Researcher: An aspartate on one of the target's helices sits among the side chains of this nanobody's CDR1 and CDR2. The target is a family 2 glycosyltransferase from Eubacteriales.

Target sequence: MKPLISVIVPIYKVEKYLAICVDSLLRQSYGNLEVILVDDGSPDECPAICDKYQNKDNRIKVIHKKNGGLSDARNVGLDIAQGEYVAFVDSDDFVDEDYIYKLYNALQQNRTSIAVCGSNMCDSG

Starting nanobody: QVQLQESGGGLVQAGGSLRLSCAASGNSYIFLYIGWYRQAPGKEREFVAAIAWSEITFYADSVKGRFTISRDNAKNTVYLQMNSLKPEDTAVYYCASLGGRYWGQGTQVTVSS

The two are predicted to dock like this:
Amino acid sequence: MKPLISVIVPIYKVEKYLAICVDSLLRQSYGNLEVILVDDGSPDECPAICDKYQNKDNRIKVIHKKNGGLSDARNVGLDIAQGEYVAFVDSDDFVDEDYIYKLYNALQQNRTSIAVCGSNMCDSG
Amino acid sequence: QVQLQESGGGLVQAGGSLRLSCAASGNSYIFLYIGWYRQAPGKEREFVAAIAWSEITFYADSVKGRFTISRDNAKNTVYLQMNSLKPEDTAVYYCASLGGRYWGQGTQVTVSS
Repeated sequence: MKPLISVIVPIYKVEKYLAICVDSLLRQSYGNLEVILVDDGSPDECPAICDKYQNKDNRIKVIHKKNGGLSDARNVGLDIAQGEYVAFVDSDDFVDEDYIYKLYNALQQNRTSIAVCGSNMCDSG
Repeated sequence: QVQLQESGGGLVQAGGSLRLSCAASGNSYIFLYIGWYRQAPGKEREFVAAIAWSEITFYADSVKGRFTISRDNAKNTVYLQMNSLKPEDTAVYYCASLGGRYWGQGTQVTVSS
């Protein structure tokens, strides 16, 4: 059984890109995900888009918070993450359909030397 | 290689309906977000509607309630149902992927009064 992986997506003023980002995560070949959308008090359509996604797919969790910046939004996502591994994905980009699977495989191949490193891989993606 | 092929344009009387289709092929990304844009003579290209892979939809205010976007994921095709057409809807309609990273060639829609 593949472990749960938490994907944290901090969101602020990305209404034109958010749907592209989230859908790329929902169609990942690695299916055992929770996708945590952290709305950092976005003044655009992002809060409503997040709520639409929560109603559409039960792997989505949404947090609406007062604006506090990227680090604060990431920490809020971490506080509720339940996955054995955590990844961060920028809300203005999208990822390959096998992105999470490749991350998981890399961790399995280097088990003895690598802890959770999702934040670095999210920054490159 | 990425291809977006529009069809369904034509001439229609005001108050009538048309259904545009956009068939997409290429890499696995192009169907994540498909939209329709239009450009009338002498005007800038403008957003009309878009649909995400998850079927969440977006509409320009000028077409809300008259146009409906939908998708068939099995056929990699997006549809724009255009009802209650007005002369100001006359334009070349373009299918675009990923918010404008890829474009079709366009299909002419002409609404006569």

Modeller: That is the target's Asp23. The structures and binding effects here, however believable, are computed rather than measured. Numbering runs sequentially along each chain, without an antibody scheme. Mutations are always in the binder, and each trial is compared with the working design, the best so far.

Researcher: The binder's Ser54, in CDR2, hydrogen-bonds to the target's Asp23 and Lys56. Does Ser54 to Arg tighten or loosen the modelled complex?

Modeller: It loosens it greatly, leaving no reliable pose. Arginine could pair with aspartate, but is probably too long for this spot.

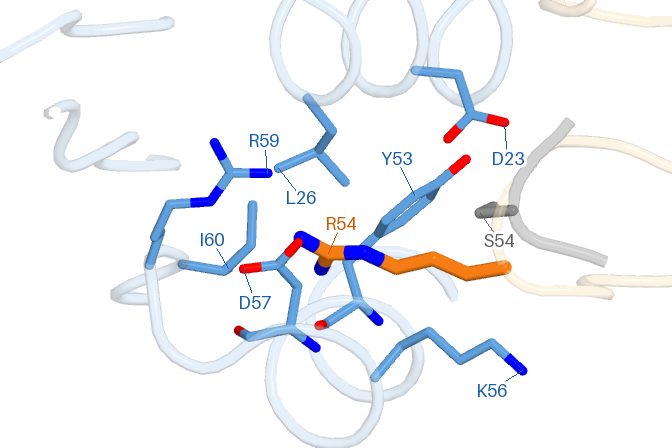
Ser54 to Arg, overlaid on the earlier pose near the target's Asp23 and Lys56, with the old side chain gray, the new orange and target residues blue. Here and below, any dashes link polar atoms that lie close in one sampled model; only those that persist from model to model count as bonds in the text.

Researcher: Leu98, in CDR3, rests against the target's Ile20 and Phe94. What happens to binding with Leu98 to Phe?

Modeller: It likely falls sharply, and no convincing complex forms. Both are hydrophobic, so shape may be what matters.

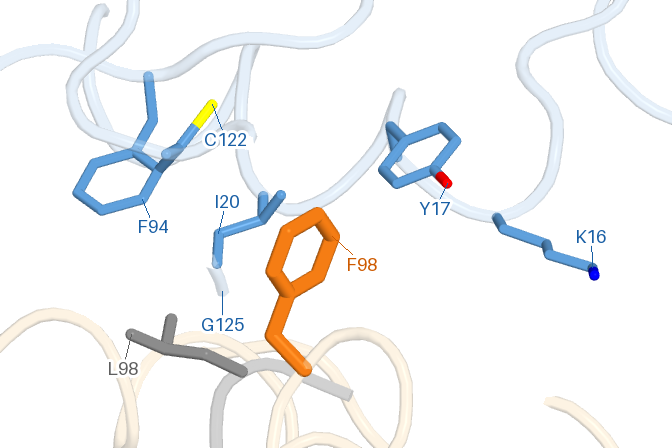
Leu98 to Phe, with the target's Ile20 and Phe94.

Researcher: Neighbouring Arg101 grazes the target's Phe94. Does Leu98 to Trp with Arg101 to Lys reduce affinity?

Modeller: Yes, predicted affinity drops far, and the pose is uncertain. Another ring at 98 is suspect, though the lysine may contribute.

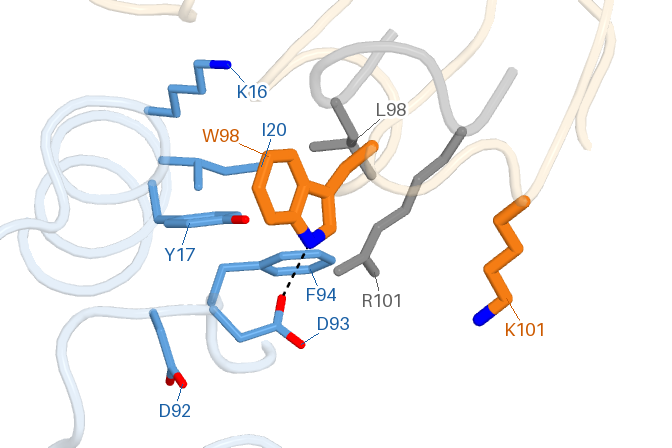
Leu98 to Trp and Arg101 to Lys, with the target's Ile20 and Phe94.

Researcher: Back at the serine bonded to Asp23, can you tell me whether Ser54 to Asn improves or worsens binding?

Modeller: It worsens predicted binding greatly, with no dependable pose. Polarity alone seems insufficient; serine's small size and hydroxyl geometry probably count.

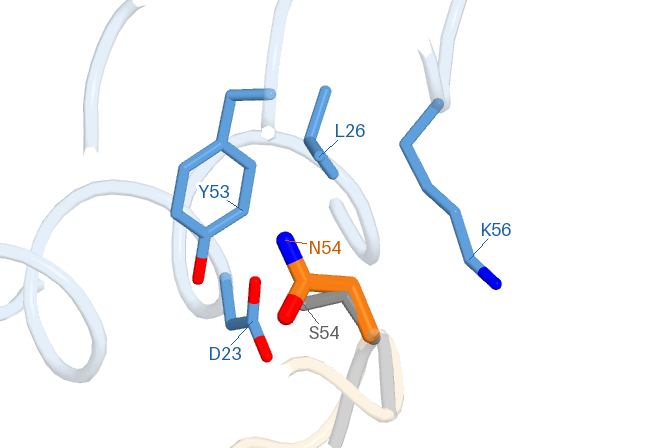
Ser54 to Asn, overlaid on the earlier pose near the target's Asp23 and Lys56.

Researcher: Ala52, in CDR2, lightly touches the target's Ala19, Asp23 and Tyr53. What happens when the binder carries Ala52 to Val?

Modeller: Binding probably deteriorates badly, and the placement is uncertain. Branching may push the loop off its seat on the helix.

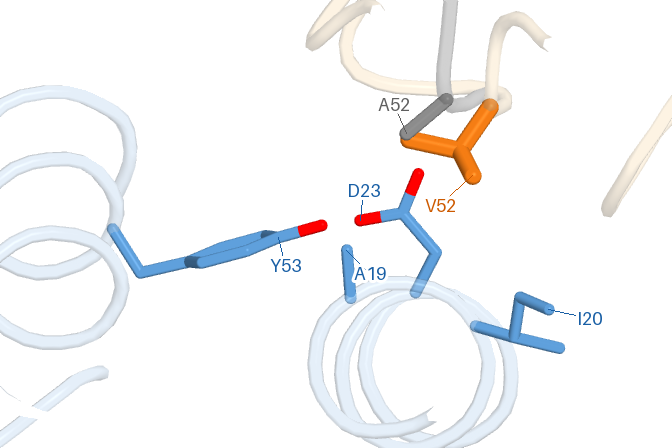
Ala52 to Val, with the target's Ala19, Asp23 and Tyr53.

Researcher: Tyr29, in CDR1, lies against the target's Phe94 and Asp96, hydrogen-bonding to the latter. Does Tyr29 to Gln tighten or loosen the complex?

Modeller: Neither; modelled binding is about level, so tyrosine stays. Glutamine keeps the Phe94 contact and Asp96 bond and bonds to the target's Val95 backbone, perhaps compensating for the ring.

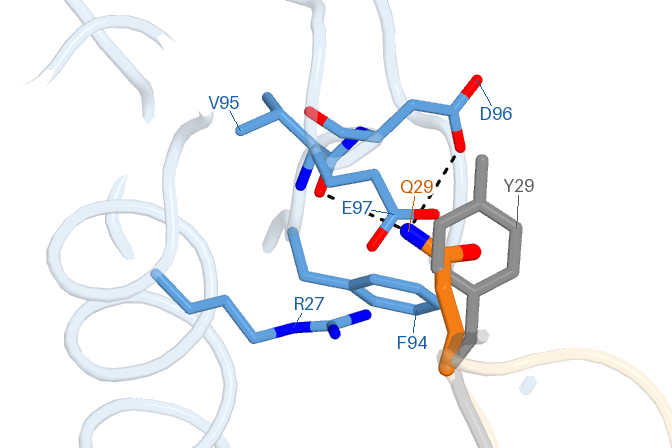
Tyr29 to Gln, with the target's Phe94, Val95 and Asp96.

Researcher: Ile56, in CDR2, leans on the target's Lys52 and Tyr53. What happens to binding with Ile56 to Tyr?

Modeller: It likely goes far down, without a credible pose. A long ring may not fit where compact isoleucine does.

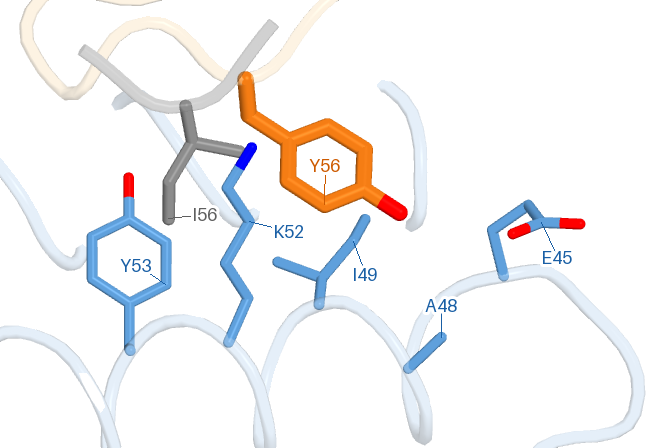
Ile56 to Tyr, with the target's Ile49, Lys52 and Tyr53.

Researcher: Phe31, in CDR1, has no lasting target contact, and Thr57, in CDR2, brushes the target's Lys52. Does Phe31 to Gly with Thr57 to Glu reduce affinity?

Modeller: No, it raises predicted affinity, and both enter the working design. Contacts are essentially unchanged and don't explain it. Glutamate might attract the lysine, or glycine relax CDR1, but neither can be credited alone.

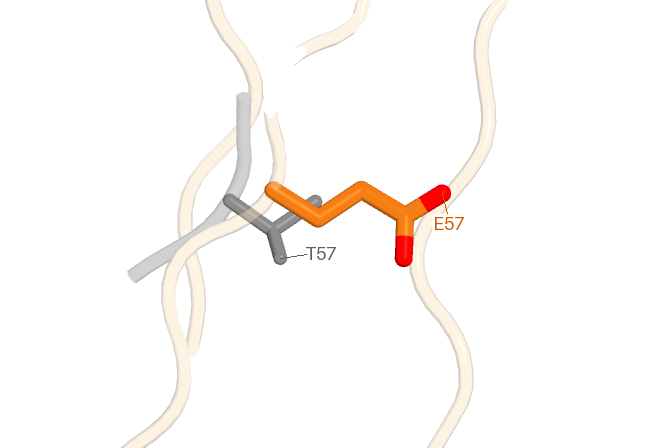
Thr57 to Glu, with no target residue near enough to draw.

Researcher: Leu32, in CDR1, nestles among the target's Ile20, Asp23, Ser24, Arg27 and Phe94. Trp53, in CDR2, covers Asp23 and Arg27 and makes a backbone hydrogen bond with Asp23. Does Leu32 to His with Trp53 to Lys improve or worsen binding?

Modeller: It worsens it severely in the prediction, leaving no trustworthy pose. Two hydrophobic side chains turn polar together, and either could be responsible.

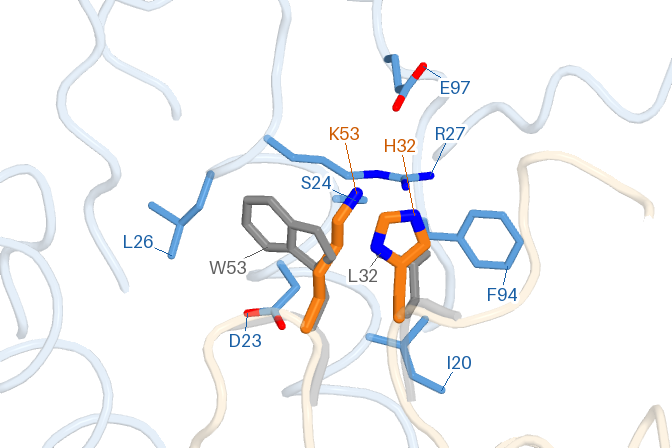
Leu32 to His and Trp53 to Lys, overlaid on the earlier pose near the target's Asp23 and Arg27.

Researcher: Gly99, in CDR3, just reaches the target's Ile20. What happens when the binder carries Gly99 to Ala?

Modeller: Binding probably improves, and alanine is kept. It now also skims the target's Lys16 and Tyr17. The methyl may fill a small gap or steady the loop.

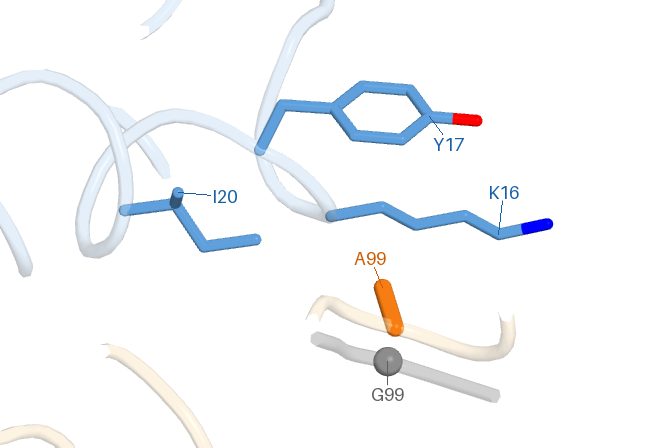
Gly99 to Ala, with the target's Lys16, Tyr17 and Ile20.

Researcher: Tyr29 now rests only on the target's Phe94. Does Tyr29 to Ser tighten or loosen the complex?

Modeller: Neither; predicted binding hardly moves, and tyrosine remains. Serine still meets Phe94 and hydrogen-bonds to the target's Arg27. As with glutamine, a polar contact seems able to replace the ring.

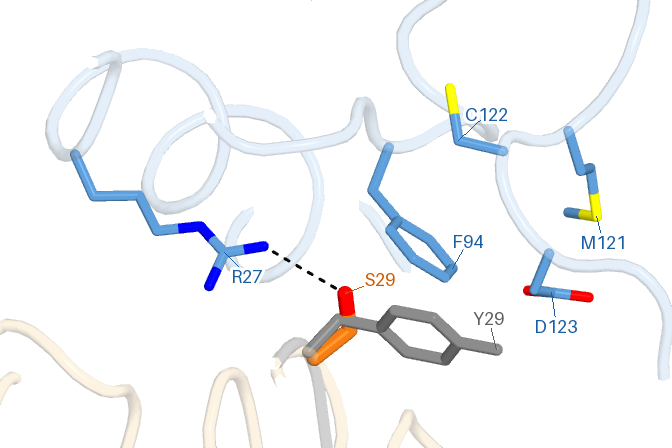
Tyr29 to Ser, with the target's Arg27 and Phe94.

Researcher: Tyr33, in CDR1, sits against the target's Ala19 and Ile20. What happens to binding with Tyr33 to Leu?

Modeller: It likely goes up, and leucine joins the working design. It keeps only Ile20, while the binder's Ala99 settles against the target's Tyr17. A smaller side chain may let CDR3 sit closer.

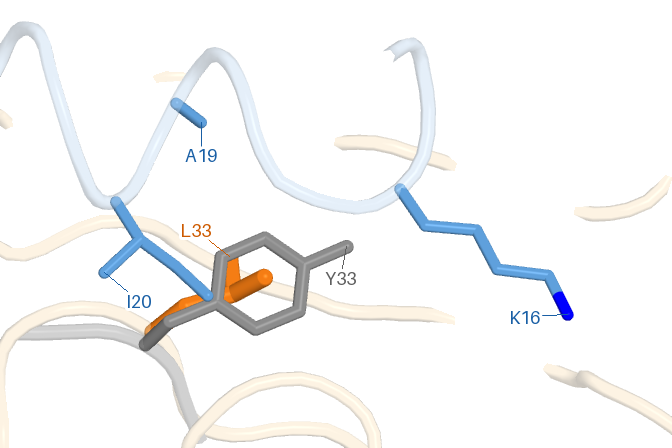
Tyr33 to Leu, with the target's Lys16, Ala19 and Ile20.

Researcher: Tyr102, in CDR3, lies on the target's Gly125 and hydrogen-bonds to its backbone. Does Tyr102 to Arg reduce affinity?

Modeller: Yes, predicted affinity falls steeply. Arginine finds no stable contact, and the binder's Ala99 loses its packing against Tyr17. The ring probably helps position CDR3.

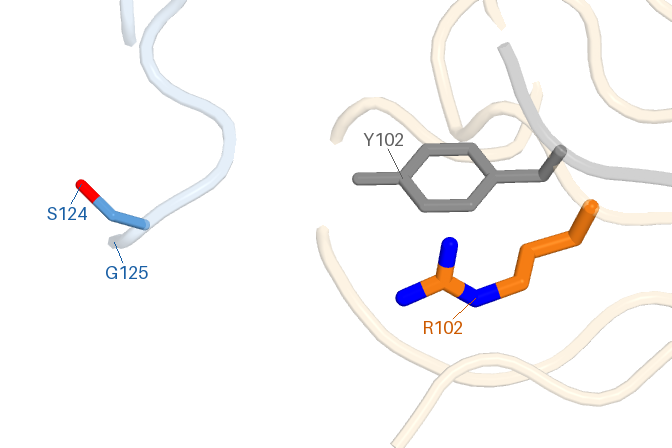
Tyr102 to Arg, with the target's Ser124 and Gly125.

Researcher: Ala52 still skims the helix, and Trp53 spans the target's Asp23, Leu26 and Arg27. Does Ala52 to Val with Trp53 to Met improve or worsen binding?

Modeller: It worsens modelled binding greatly. Valine presses on the target's Ala19 and Asp23. Methionine keeps the backbone bond but packs only against Arg27. The binder also loses the Ser28 bond to Arg27, the Ser54 bond to Lys56 and Leu32's contact with Asp23. This suggests displaced loops, and since valine alone fared badly, methionine's share is unclear.

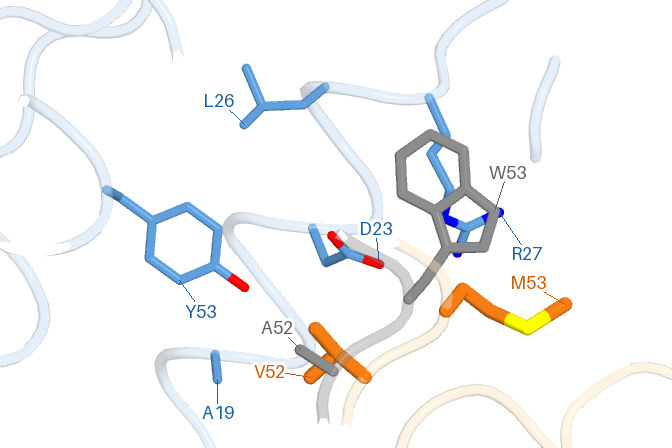
Ala52 to Val and Trp53 to Met, with the target's Ala19, Asp23, Leu26 and Arg27.

Researcher: Leu32 and Trp53 both contact the target's Asp23 and Arg27. What happens when the binder carries Leu32 to Lys with Trp53 to Asp?

Modeller: Binding probably deteriorates drastically, with no settled pose. Opposite charges might seem to suit those partners, but burying charge is costly, and the pair probably sacrifices hydrophobic packing.

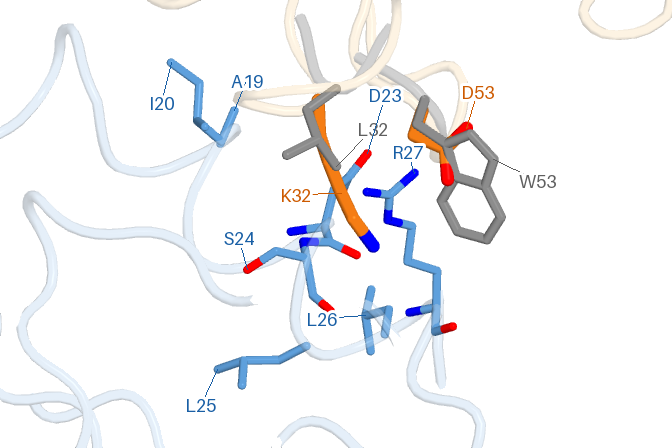
Leu32 to Lys and Trp53 to Asp, overlaid on the earlier pose near the target's Asp23 and Arg27.

Researcher: Leu32 and Leu98 share the target's Ile20 and Phe94. Does Leu32 to Ile with Leu98 to His tighten or loosen the complex?

Modeller: It loosens the modelled complex greatly. Isoleucine loses Phe94 but keeps leucine's other partners, while histidine touches both Ile20 and Phe94. The lost contact or a polar ring on a greasy patch could explain it.

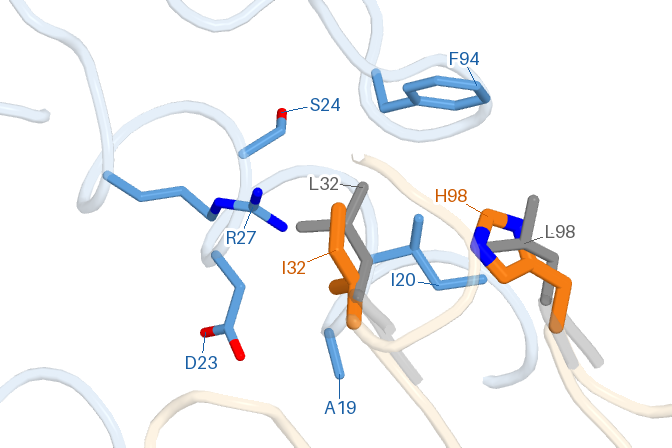
Leu32 to Ile and Leu98 to His, with the target's Ile20 and Phe94.

Researcher: Which design is best overall?

Modeller: The one carrying Phe31 to Gly, Tyr33 to Leu, Thr57 to Glu and Gly99 to Ala. It is predicted to bind far better than the start, with a confidently modelled interface.

Final nanobody: QVQLQESGGGLVQAGGSLRLSCAASGNSYIGLLIGWYRQAPGKEREFVAAIAWSEIEFYADSVKGRFTISRDNAKNTVYLQMNSLKPEDTAVYYCASLAGRYWGQGTQVTVSS

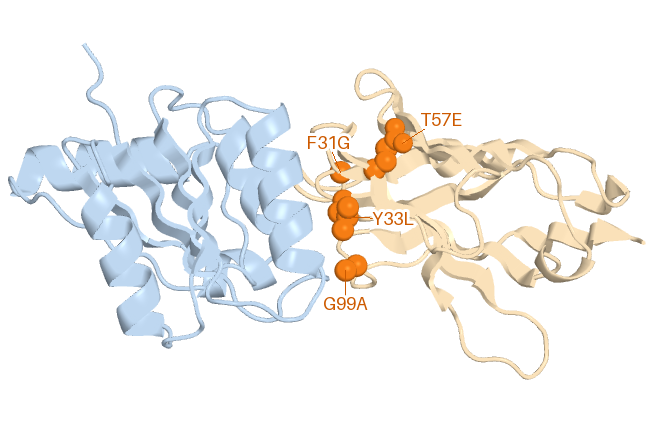
The final complex, target pale blue and binder pale orange, with side chains that differ from the start as orange spheres.

Researcher: What does this target want from a binder?

Modeller: The predictions favor aliphatic packing on the target's Ile20, from the binder's Leu32, Leu33 and Leu98, with Leu32 and Leu98 also reaching Phe94. Around the target's Asp23, they favor a small Ala52, a broad Trp53 and a hydrogen-bonding Ser54, although Leu32 and Trp53 change only in paired mutations.

The binder's Ile56 and Phe58, the latter never varied, cover the target's Lys52, Tyr53, Ala19 and Ile49. In CDR3, the predictions favor Ala99 against the target's Lys16 and Tyr17, and Tyr102 against its Gly125. Gly31 and Glu57 are favored as a pair, and position 29 tolerates glutamine or serine.

They argue against larger side chains at binder positions 52, 54 and 56, rings at 98, arginine at 102, and making 32 and 53 polar or charged together.